Designing a minibinder for the bactofilin CcmA

The target is protein CcmA, of the bactofilin family, from Desulfovibrionales.

Target sequence: MARDEINAFLGSGTDYQGKLNFQGAVRIDGNFNGEVESEGTLVVGREAKVEGVLRVGQLVLSGRVTGEVYAAEKAVLHKTANLQGNLVTPTLVVEEGAVLEGRVTMSSSSSSATETETEEIS

Starting binder sequence: NNHKSPPFILEFTKKDFDLLVNAESDEEVEAYFKRRLKAILKHAEENAEEGPEVIIDALRNPKVLRLLYEAVLEAREEKKAAKQQ

Here is the predicted structure of the unmutated complex.
């Protein structure tokens, strides 16, 4: 199968507007305004500012995102992350320090959850 | 750096969400979120001596819990309305 993880970088100091479609993993360290669509992983670095609509498999966020985020498998918000807007994902991992404002919707995207069974609540 | 403890991580899944939506009572849901809040605050208290930034960072997680709590409550209300026929 030709589906290898391909790392591409929008480095610090870049400023892009448009639509990004990719497979594998992409890291953004600059500024991006527009739409992102992928079944793979988007990594938003600590210095990055991303605005718009993100439809990805996984989001790994250390920088700033404003807008709508659909992370079909998982959203990970690291310590320096700032997400403002709407987040739709079946798995949310938030490190101490991360900022999430707006609305969260827990949505099932597929069967395999990323985690071992959790038994009882009480 | 003066980091001596691993950071607190809040994980919440669709499986957790569904269990809370289907919980027998609102009191069980409330107890769950109170336990999660207490854990966050306890972690902050135990690490307060590492510096004020540790406390400031820890106090951001209760807002995330509130968003999750509100989402569960909305889903529970929608489920009740759907069953009334």
């Amino acid at each position: 199968m030709a589906r290898d993880e391909i790392n591409a970088f929008l480095g610090s100091g870049t400023d892009y507007q448009g639509k990004l479609n990719f497979q594998g993993a992409v890291r953004i360290d600059g500024n991006f305004n527009g739409e992102v669509e992928s079944e793979g992983t988007l990594v938003v670095g600590r210095e990055a500012k991303v605005e718009g609509v993100l439809r990805v498999g996984q989001l790994v966020l250390s920088g700033r995102v404003t807008g709508e985020v659909y992370a079909a498998e998982k959203a990970v918000l690291h310590k320096t992350a700032n997400l403002q807007g709407n987040l739709v994902t079946p798995t949310l991992v938030v490190e101490e320090g991360a900022v999430l404002e707006g609305r969260v919707t827990m949505s099932s995207s597929s069967s395999s959850a990323t985690e071992t069974e959790t038994e009882e609540i009480s | 750096n003066n980091h001596k403890s691993p950071p607190f991580i809040l994980e919440f899944t669709k499986k957790d969400f569904d269990l809370l939506v289907n919980a027998e009572s609102d009191e069980e849901v409330e107890a769950y979120f109170k336990r999660r809040l207490k854990a966050i605050l306890k972690h902050a208290e135990e690490n307060a001596e590492e510096g004020p930034e540790v406390i400031i960072d820890a106090l951001r997680n209760p807002k995330v819990l509130r968003l999750l709590y509100e989402a569960v409550l909305e889903a529970r209300e929608e489920k009740k309305a759907a069953k009334q026929q």

All structures and outcomes here are computed, so "better" and "worse" refer to predictions, not to measured affinities.

1. With arginine in place of the binder's Glu11, the predicted affinity stays about where it was. Glu11, on the binder's strand, rests against the target's Val93. Arginine gives up that contact and brings a positive charge near the target's Lys74. Neither change seems to matter much, and the starting sequence remains the working design.

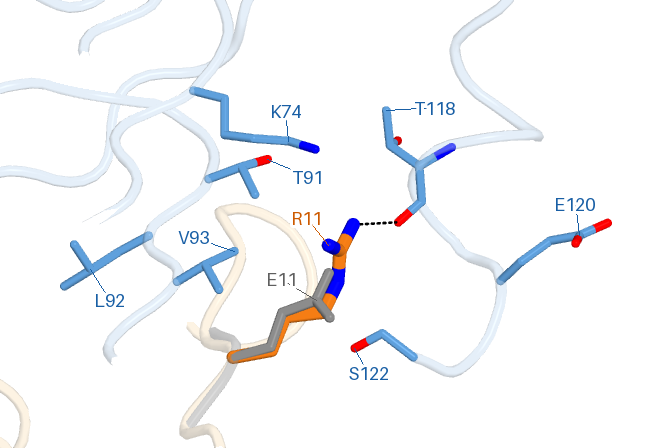
Arginine in place of Glu11 near the target's Lys74 and Val93, with the old side chain gray, the new one orange and target residues blue. Dashes in these pictures mark polar contacts in a single prediction; the text goes by what most predictions agree on, which may be fewer bonds.

2. When isoleucine is modeled in place of Asp57, the complex is greatly destabilized. Asp57, in the binder's third helix, forms a salt bridge with the target's Lys79, lies against its Glu96 and Gly97, and shares a backbone hydrogen bond with Gly97. The variant has no reliable docked position. Isoleucine cannot pair with lysine, so the lost charge is a plausible cause, though branched bulk may also fit this loop poorly. Asp57 stays.

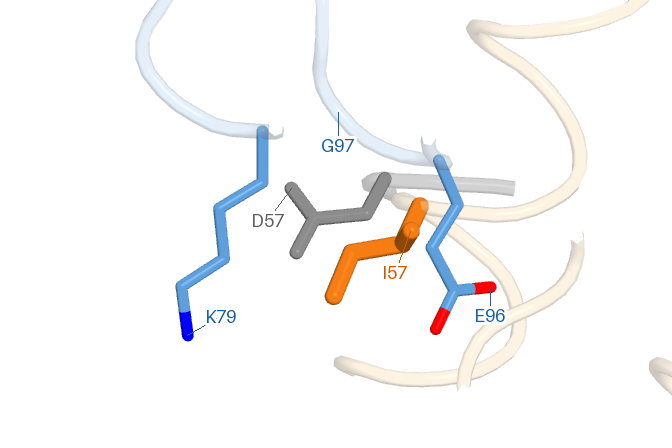
Isoleucine in place of Asp57, with the target's Lys79, Glu96 and Gly97.

3. Serine in place of Ala71 gives a better predicted binder. Alanine, farther along the third helix, only grazes the target's Val104, whereas serine forms a hydrogen bond to that residue's backbone. A hydroxyl adds little bulk and can satisfy an exposed backbone group on a strand, which probably explains the gain. This variant becomes the working design.

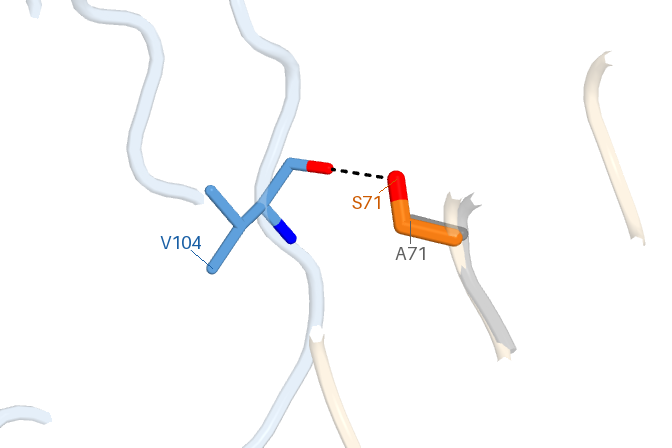
Serine in place of Ala71 beside the target's Val104, with the old binder laid onto the new pose.

4. With isoleucine in place of Thr13, the predicted affinity falls. Threonine sits just after the binder's strand residue Phe12 and makes only glancing contact with the target's Pro90, Thr91 and Met106. Isoleucine packs against Thr91, so the contacts alone do not explain the loss. Added packing need not mean a better design, and Thr13 is kept.

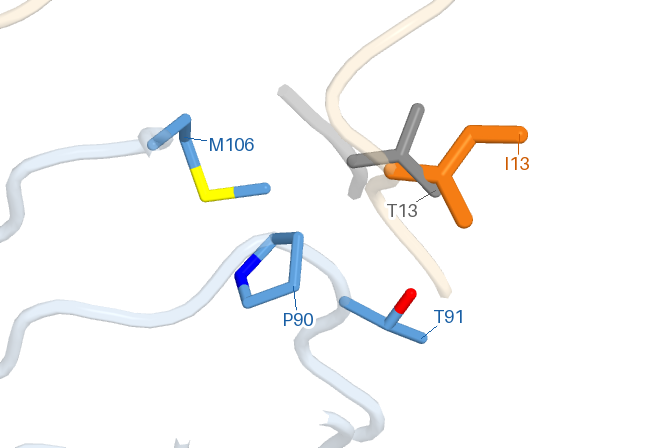
Isoleucine in place of Thr13, with the target's Pro90, Thr91 and Met106.

5. When lysine is modeled in place of Phe12, the complex is severely destabilized. Phe12 does double duty on the binder's strand: its backbone pairs with the target's Leu92, and its ring lies against the target's Met106. With lysine, the binder finds no convincing placement. Lysine has the same backbone groups, so the likely problem is a charge where a nonpolar ring used to be. Phe12 stays.

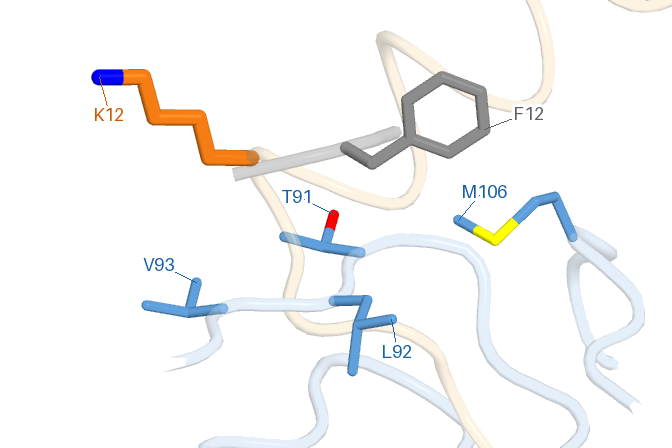
Lysine in place of Phe12, laid onto the earlier design's pose, with the target's Thr91, Leu92, Val93 and Met106.

6. Leucine in place of Val64 makes a much worse predicted binder. From the third helix, valine packs against the target's Val94 and Leu100. Leucine keeps these neighbors and also reaches the target's Leu92, but the binder's Asp57 stops packing against the target's Glu96. Both side chains are hydrophobic, which points to size or shape: the longer one may nudge the helix out of position. Val64 is retained.

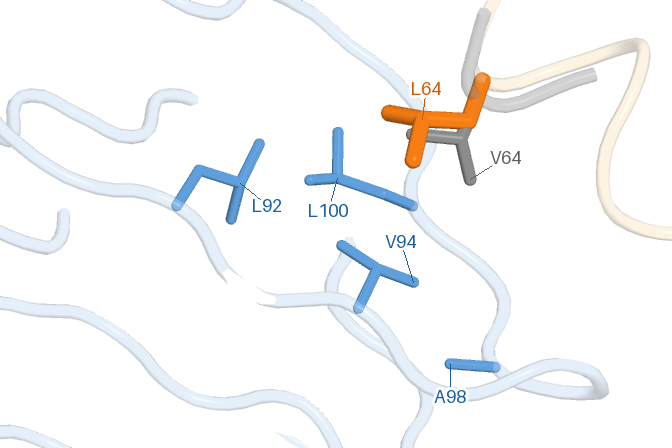
Leucine in place of Val64 among the target's Leu92, Val94, Ala98 and Leu100.

7. With glutamate in place of Phe12 and alanine in place of Asn61, the predicted affinity drops sharply. Beforehand, Phe12 engages the target's Leu92 and Met106, and Asn61, in the third helix, leans on the target's Glu96. Afterward, the binding arrangement is too uncertain to read. Another charge at position 12 is the natural suspect, but this variant alone cannot apportion the blame. Neither substitution is kept.

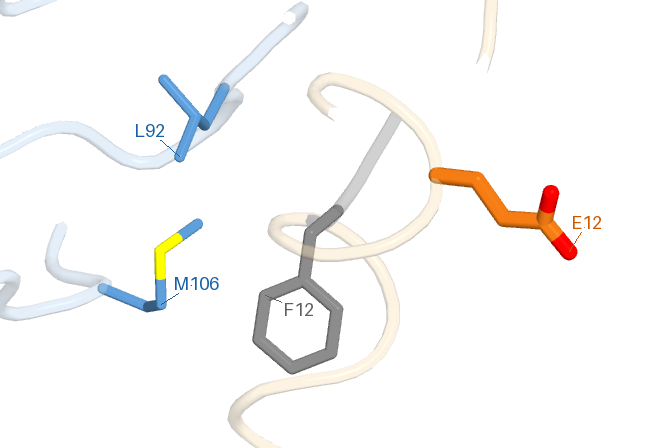
Glutamate in place of Phe12, laid onto the earlier design's pose, with the target's Leu92 and Met106.

8. When valine is modeled in place of Phe17, the complex is destabilized. Phe17, in the binder's first helix, packs against the target's Met106. Valine still touches Met106, and the binder's Leu68 now does too. The smaller side chain probably covers the methionine less well than an aromatic ring, a loss that the new contact does not seem to offset. The working design keeps Phe17.

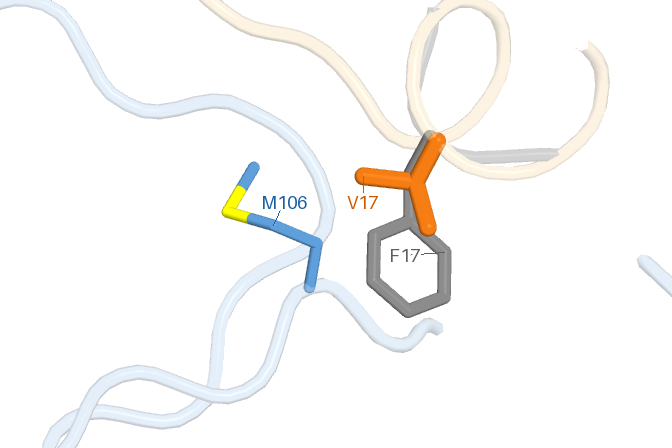
Valine in place of Phe17 beside the target's Met106, with the old binder laid onto the new pose.

9. Glutamate in place of Phe12, this time alone, yields a far worse predicted binder. Again no dependable pose emerges to replace the one in which Phe12 meets the target's Leu92 and Met106. This substitution is therefore enough to account for variant 7. Since charges of both signs fail here, the site appears to need a nonpolar side chain, and Phe12 remains.

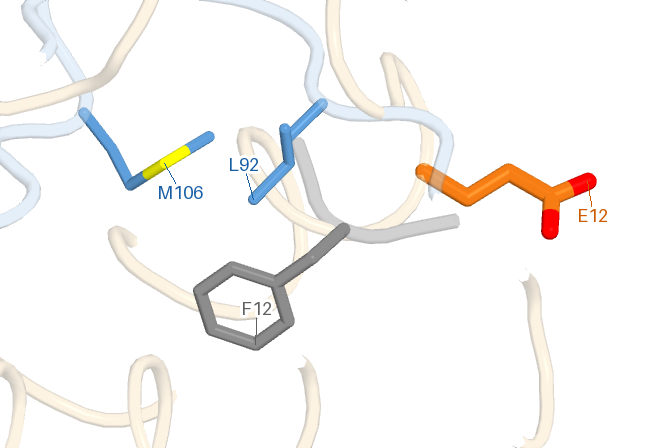
Glutamate alone in place of Phe12, laid onto the earlier design's pose, with the target's Leu92 and Met106.

10. With isoleucine in place of Pro62 and arginine in place of Lys63, the predicted affinity rises greatly. Neither original residue, both in the third helix, has a lasting contact with the target, and Ile62 has none either. Arg63, however, forms a salt bridge with the target's Glu101. Nearby, the binder's Arg60 gains packing against the target's Val99, while Asp57 loses its backbone hydrogen bond to the target's Gly97. Arginine's reach may help, and removing proline may alter the helix, but their effects cannot be separated. Both enter the working design.

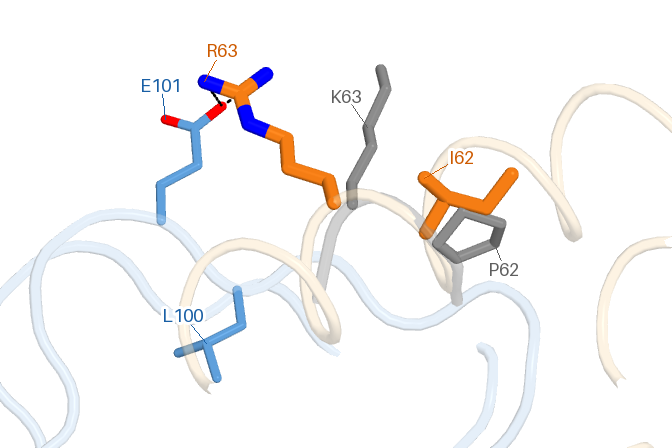
Isoleucine in place of Pro62 and arginine in place of Lys63, with the target's Leu100 and Glu101.

11. When isoleucine is modeled in place of Leu41 and aspartate in place of Glu49, the complex is essentially unaffected. Both positions lie in the binder's second helix and make no persistent contact with the target before or after. Little change is unsurprising for conservative substitutions away from the interface, and neither is carried forward.

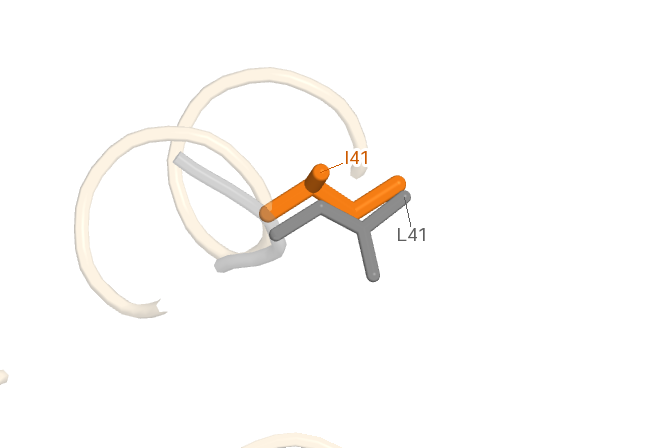
Isoleucine in place of Leu41, with no target residue close enough to be drawn.

12. Alanine in place of Lys14 and tryptophan in place of Arg60 bring no real change in predicted binding. Ala14, in the first helix, keeps lysine's backbone hydrogen bond and packing with the target's Pro90 but no longer reaches the target's Ser107. Trp60 still lies against the target's Gly97 and Val99, without arginine's hydrogen bond to the Gly97 backbone, and the binder's Asp57 regains its own bond to that backbone. Both positions may be tolerant, or their effects may cancel. The working design is unchanged.

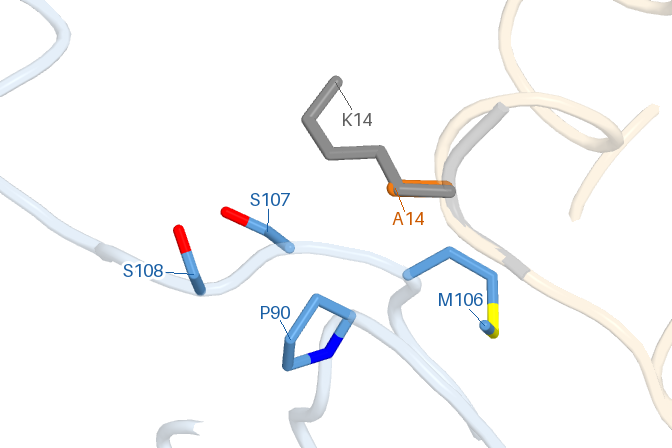
Alanine in place of Lys14, with the target's Pro90, Met106, Ser107 and Ser108.

13. With leucine in place of Phe17 and glycine in place of Ser71, the predicted affinity falls steeply. Leucine still meets the target's Met106, but glycine loses the hydrogen bond to the target's Val104 and scarcely contacts it. The binder's Lys14 and Leu68 also stop packing against the target's Ser107 and Val104, respectively, although Phe8 gains a hydrogen bond from its backbone to the target's Glu96. Variants 3 and 8 suggest that both substitutions could hurt, and glycine also tends to weaken helices. Both are dropped.

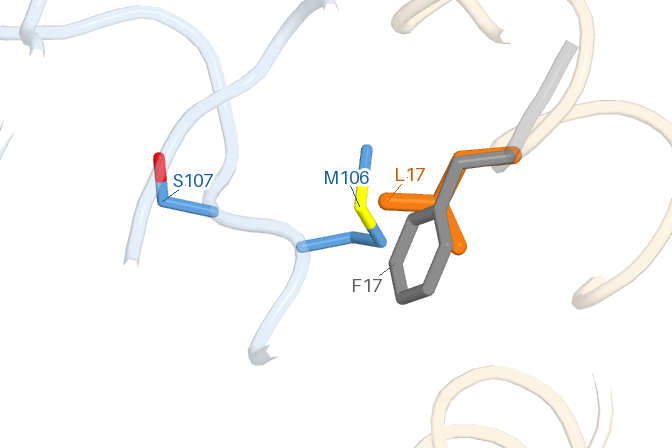
Leucine in place of Phe17 near the target's Met106 and Ser107, with the old binder laid onto the new pose.

14. When isoleucine is modeled in place of Asn61, the complex is stabilized. In the current working design, asparagine only brushes the target's Val94, Glu95, Glu96 and Gly97, and isoleucine is just as lightly engaged with Val94 through Glu96. Elsewhere, the backbone of the binder's Phe8 gains a hydrogen bond to the target's Glu96. That bond also appears in variant 13, so the contacts give no clear explanation. Ile61 joins the working design.

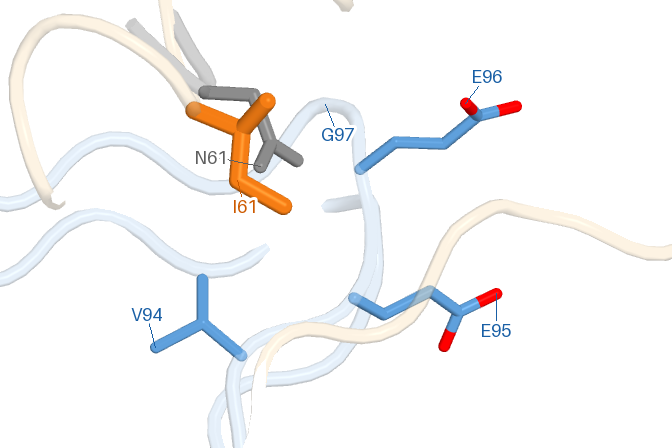
Isoleucine in place of Asn61, with the target's Val94, Glu95, Glu96 and Gly97.

15. Methionine in place of Leu73 leaves predicted binding about the same. Neither side chain at this third-helix position holds a contact with the target. The backbone of the binder's Phe8 loses its newly gained bond to the target's Glu96 at no evident cost, further reason to doubt that this bond explains variant 14. Leu73 stays.

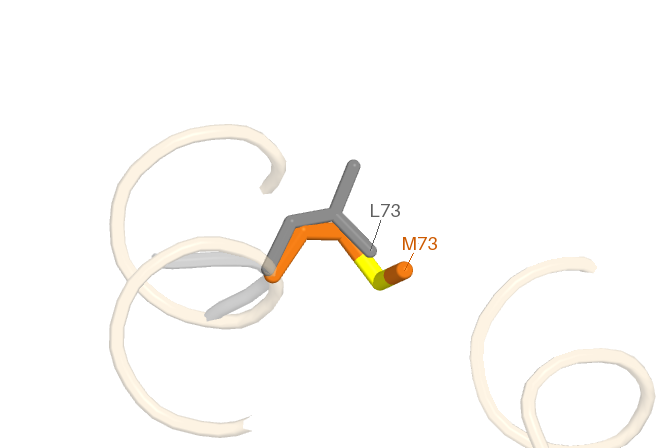
Methionine in place of Leu73, with the old binder laid onto the new pose and no target residue close enough to be drawn.

16. With arginine in place of Glu70, the predicted affinity hardly moves. This position is next to Ser71 in the third helix, yet neither glutamate nor arginine engages the target consistently. That probably explains why reversing the charge matters so little, and Glu70 is kept.

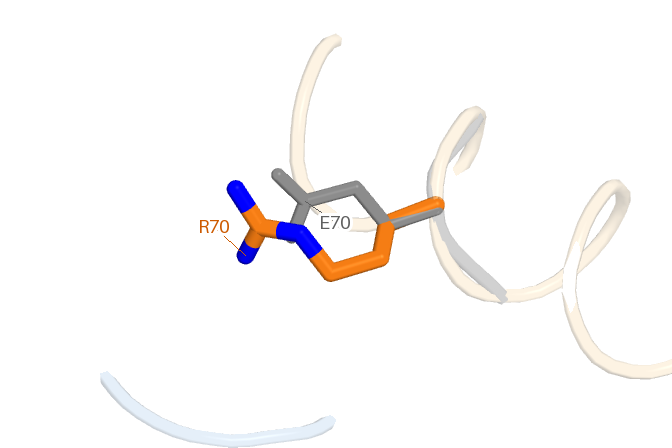
Arginine in place of Glu70, with no target residue close enough to be drawn.

The best design overall is variant 14, which carries Ile61, Ile62, Arg63 and Ser71. It is predicted to bind far better than the starting design, and its interface is modeled with confidence.

Final binder sequence: NNHKSPPFILEFTKKDFDLLVNAESDEEVEAYFKRRLKAILKHAEENAEEGPEVIIDALRIIRVLRLLYESVLEAREEKKAAKQQ

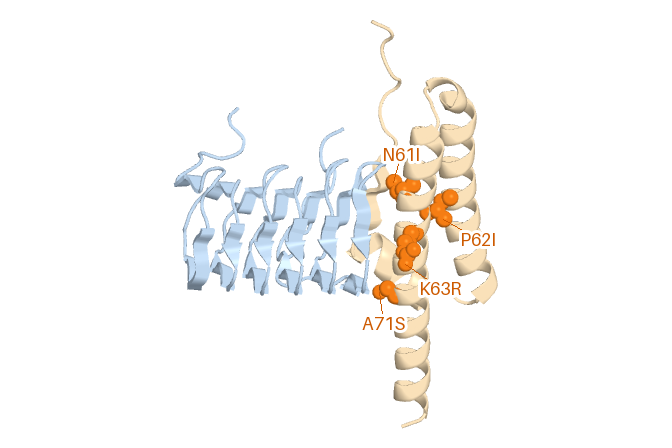
The whole final complex, with the target pale blue, the binder pale orange and the side chains that differ from the start as orange spheres.

The predictions favor a binder that pairs its backbone with the target's edge strand and lays a helix alongside. The binder's Phe8, Leu10, Phe12 and Lys14 make backbone hydrogen bonds to the target's Glu96, Val94, Leu92 and Pro90, respectively. Over the target's Met106, the preferred binder side chains are phenylalanines at 12 and 17.

Along the binder's third helix, the models favor aspartate at 57 for the target's Lys79, a compact valine at 64 for its Val94 and Leu100, and serine at 71 for its Val104 backbone. The binder's Leu67 and Leu68 add nonpolar packing, though neither is varied here. Isoleucine at 61 helps for unclear reasons. Ile62 and Arg63 are supported only as a pair, and the salt bridge from Arg63 to the target's Glu101 is not among the final model's main contacts.

The substitutions tried at binder positions 11, 41, 49, 70 and 73, and jointly at 14 and 60, make little predicted difference. The predictions argue against a charge at 12, isoleucine at 13 or 57, a smaller side chain at 17, extra length at 64 and loss of the hydroxyl at 71.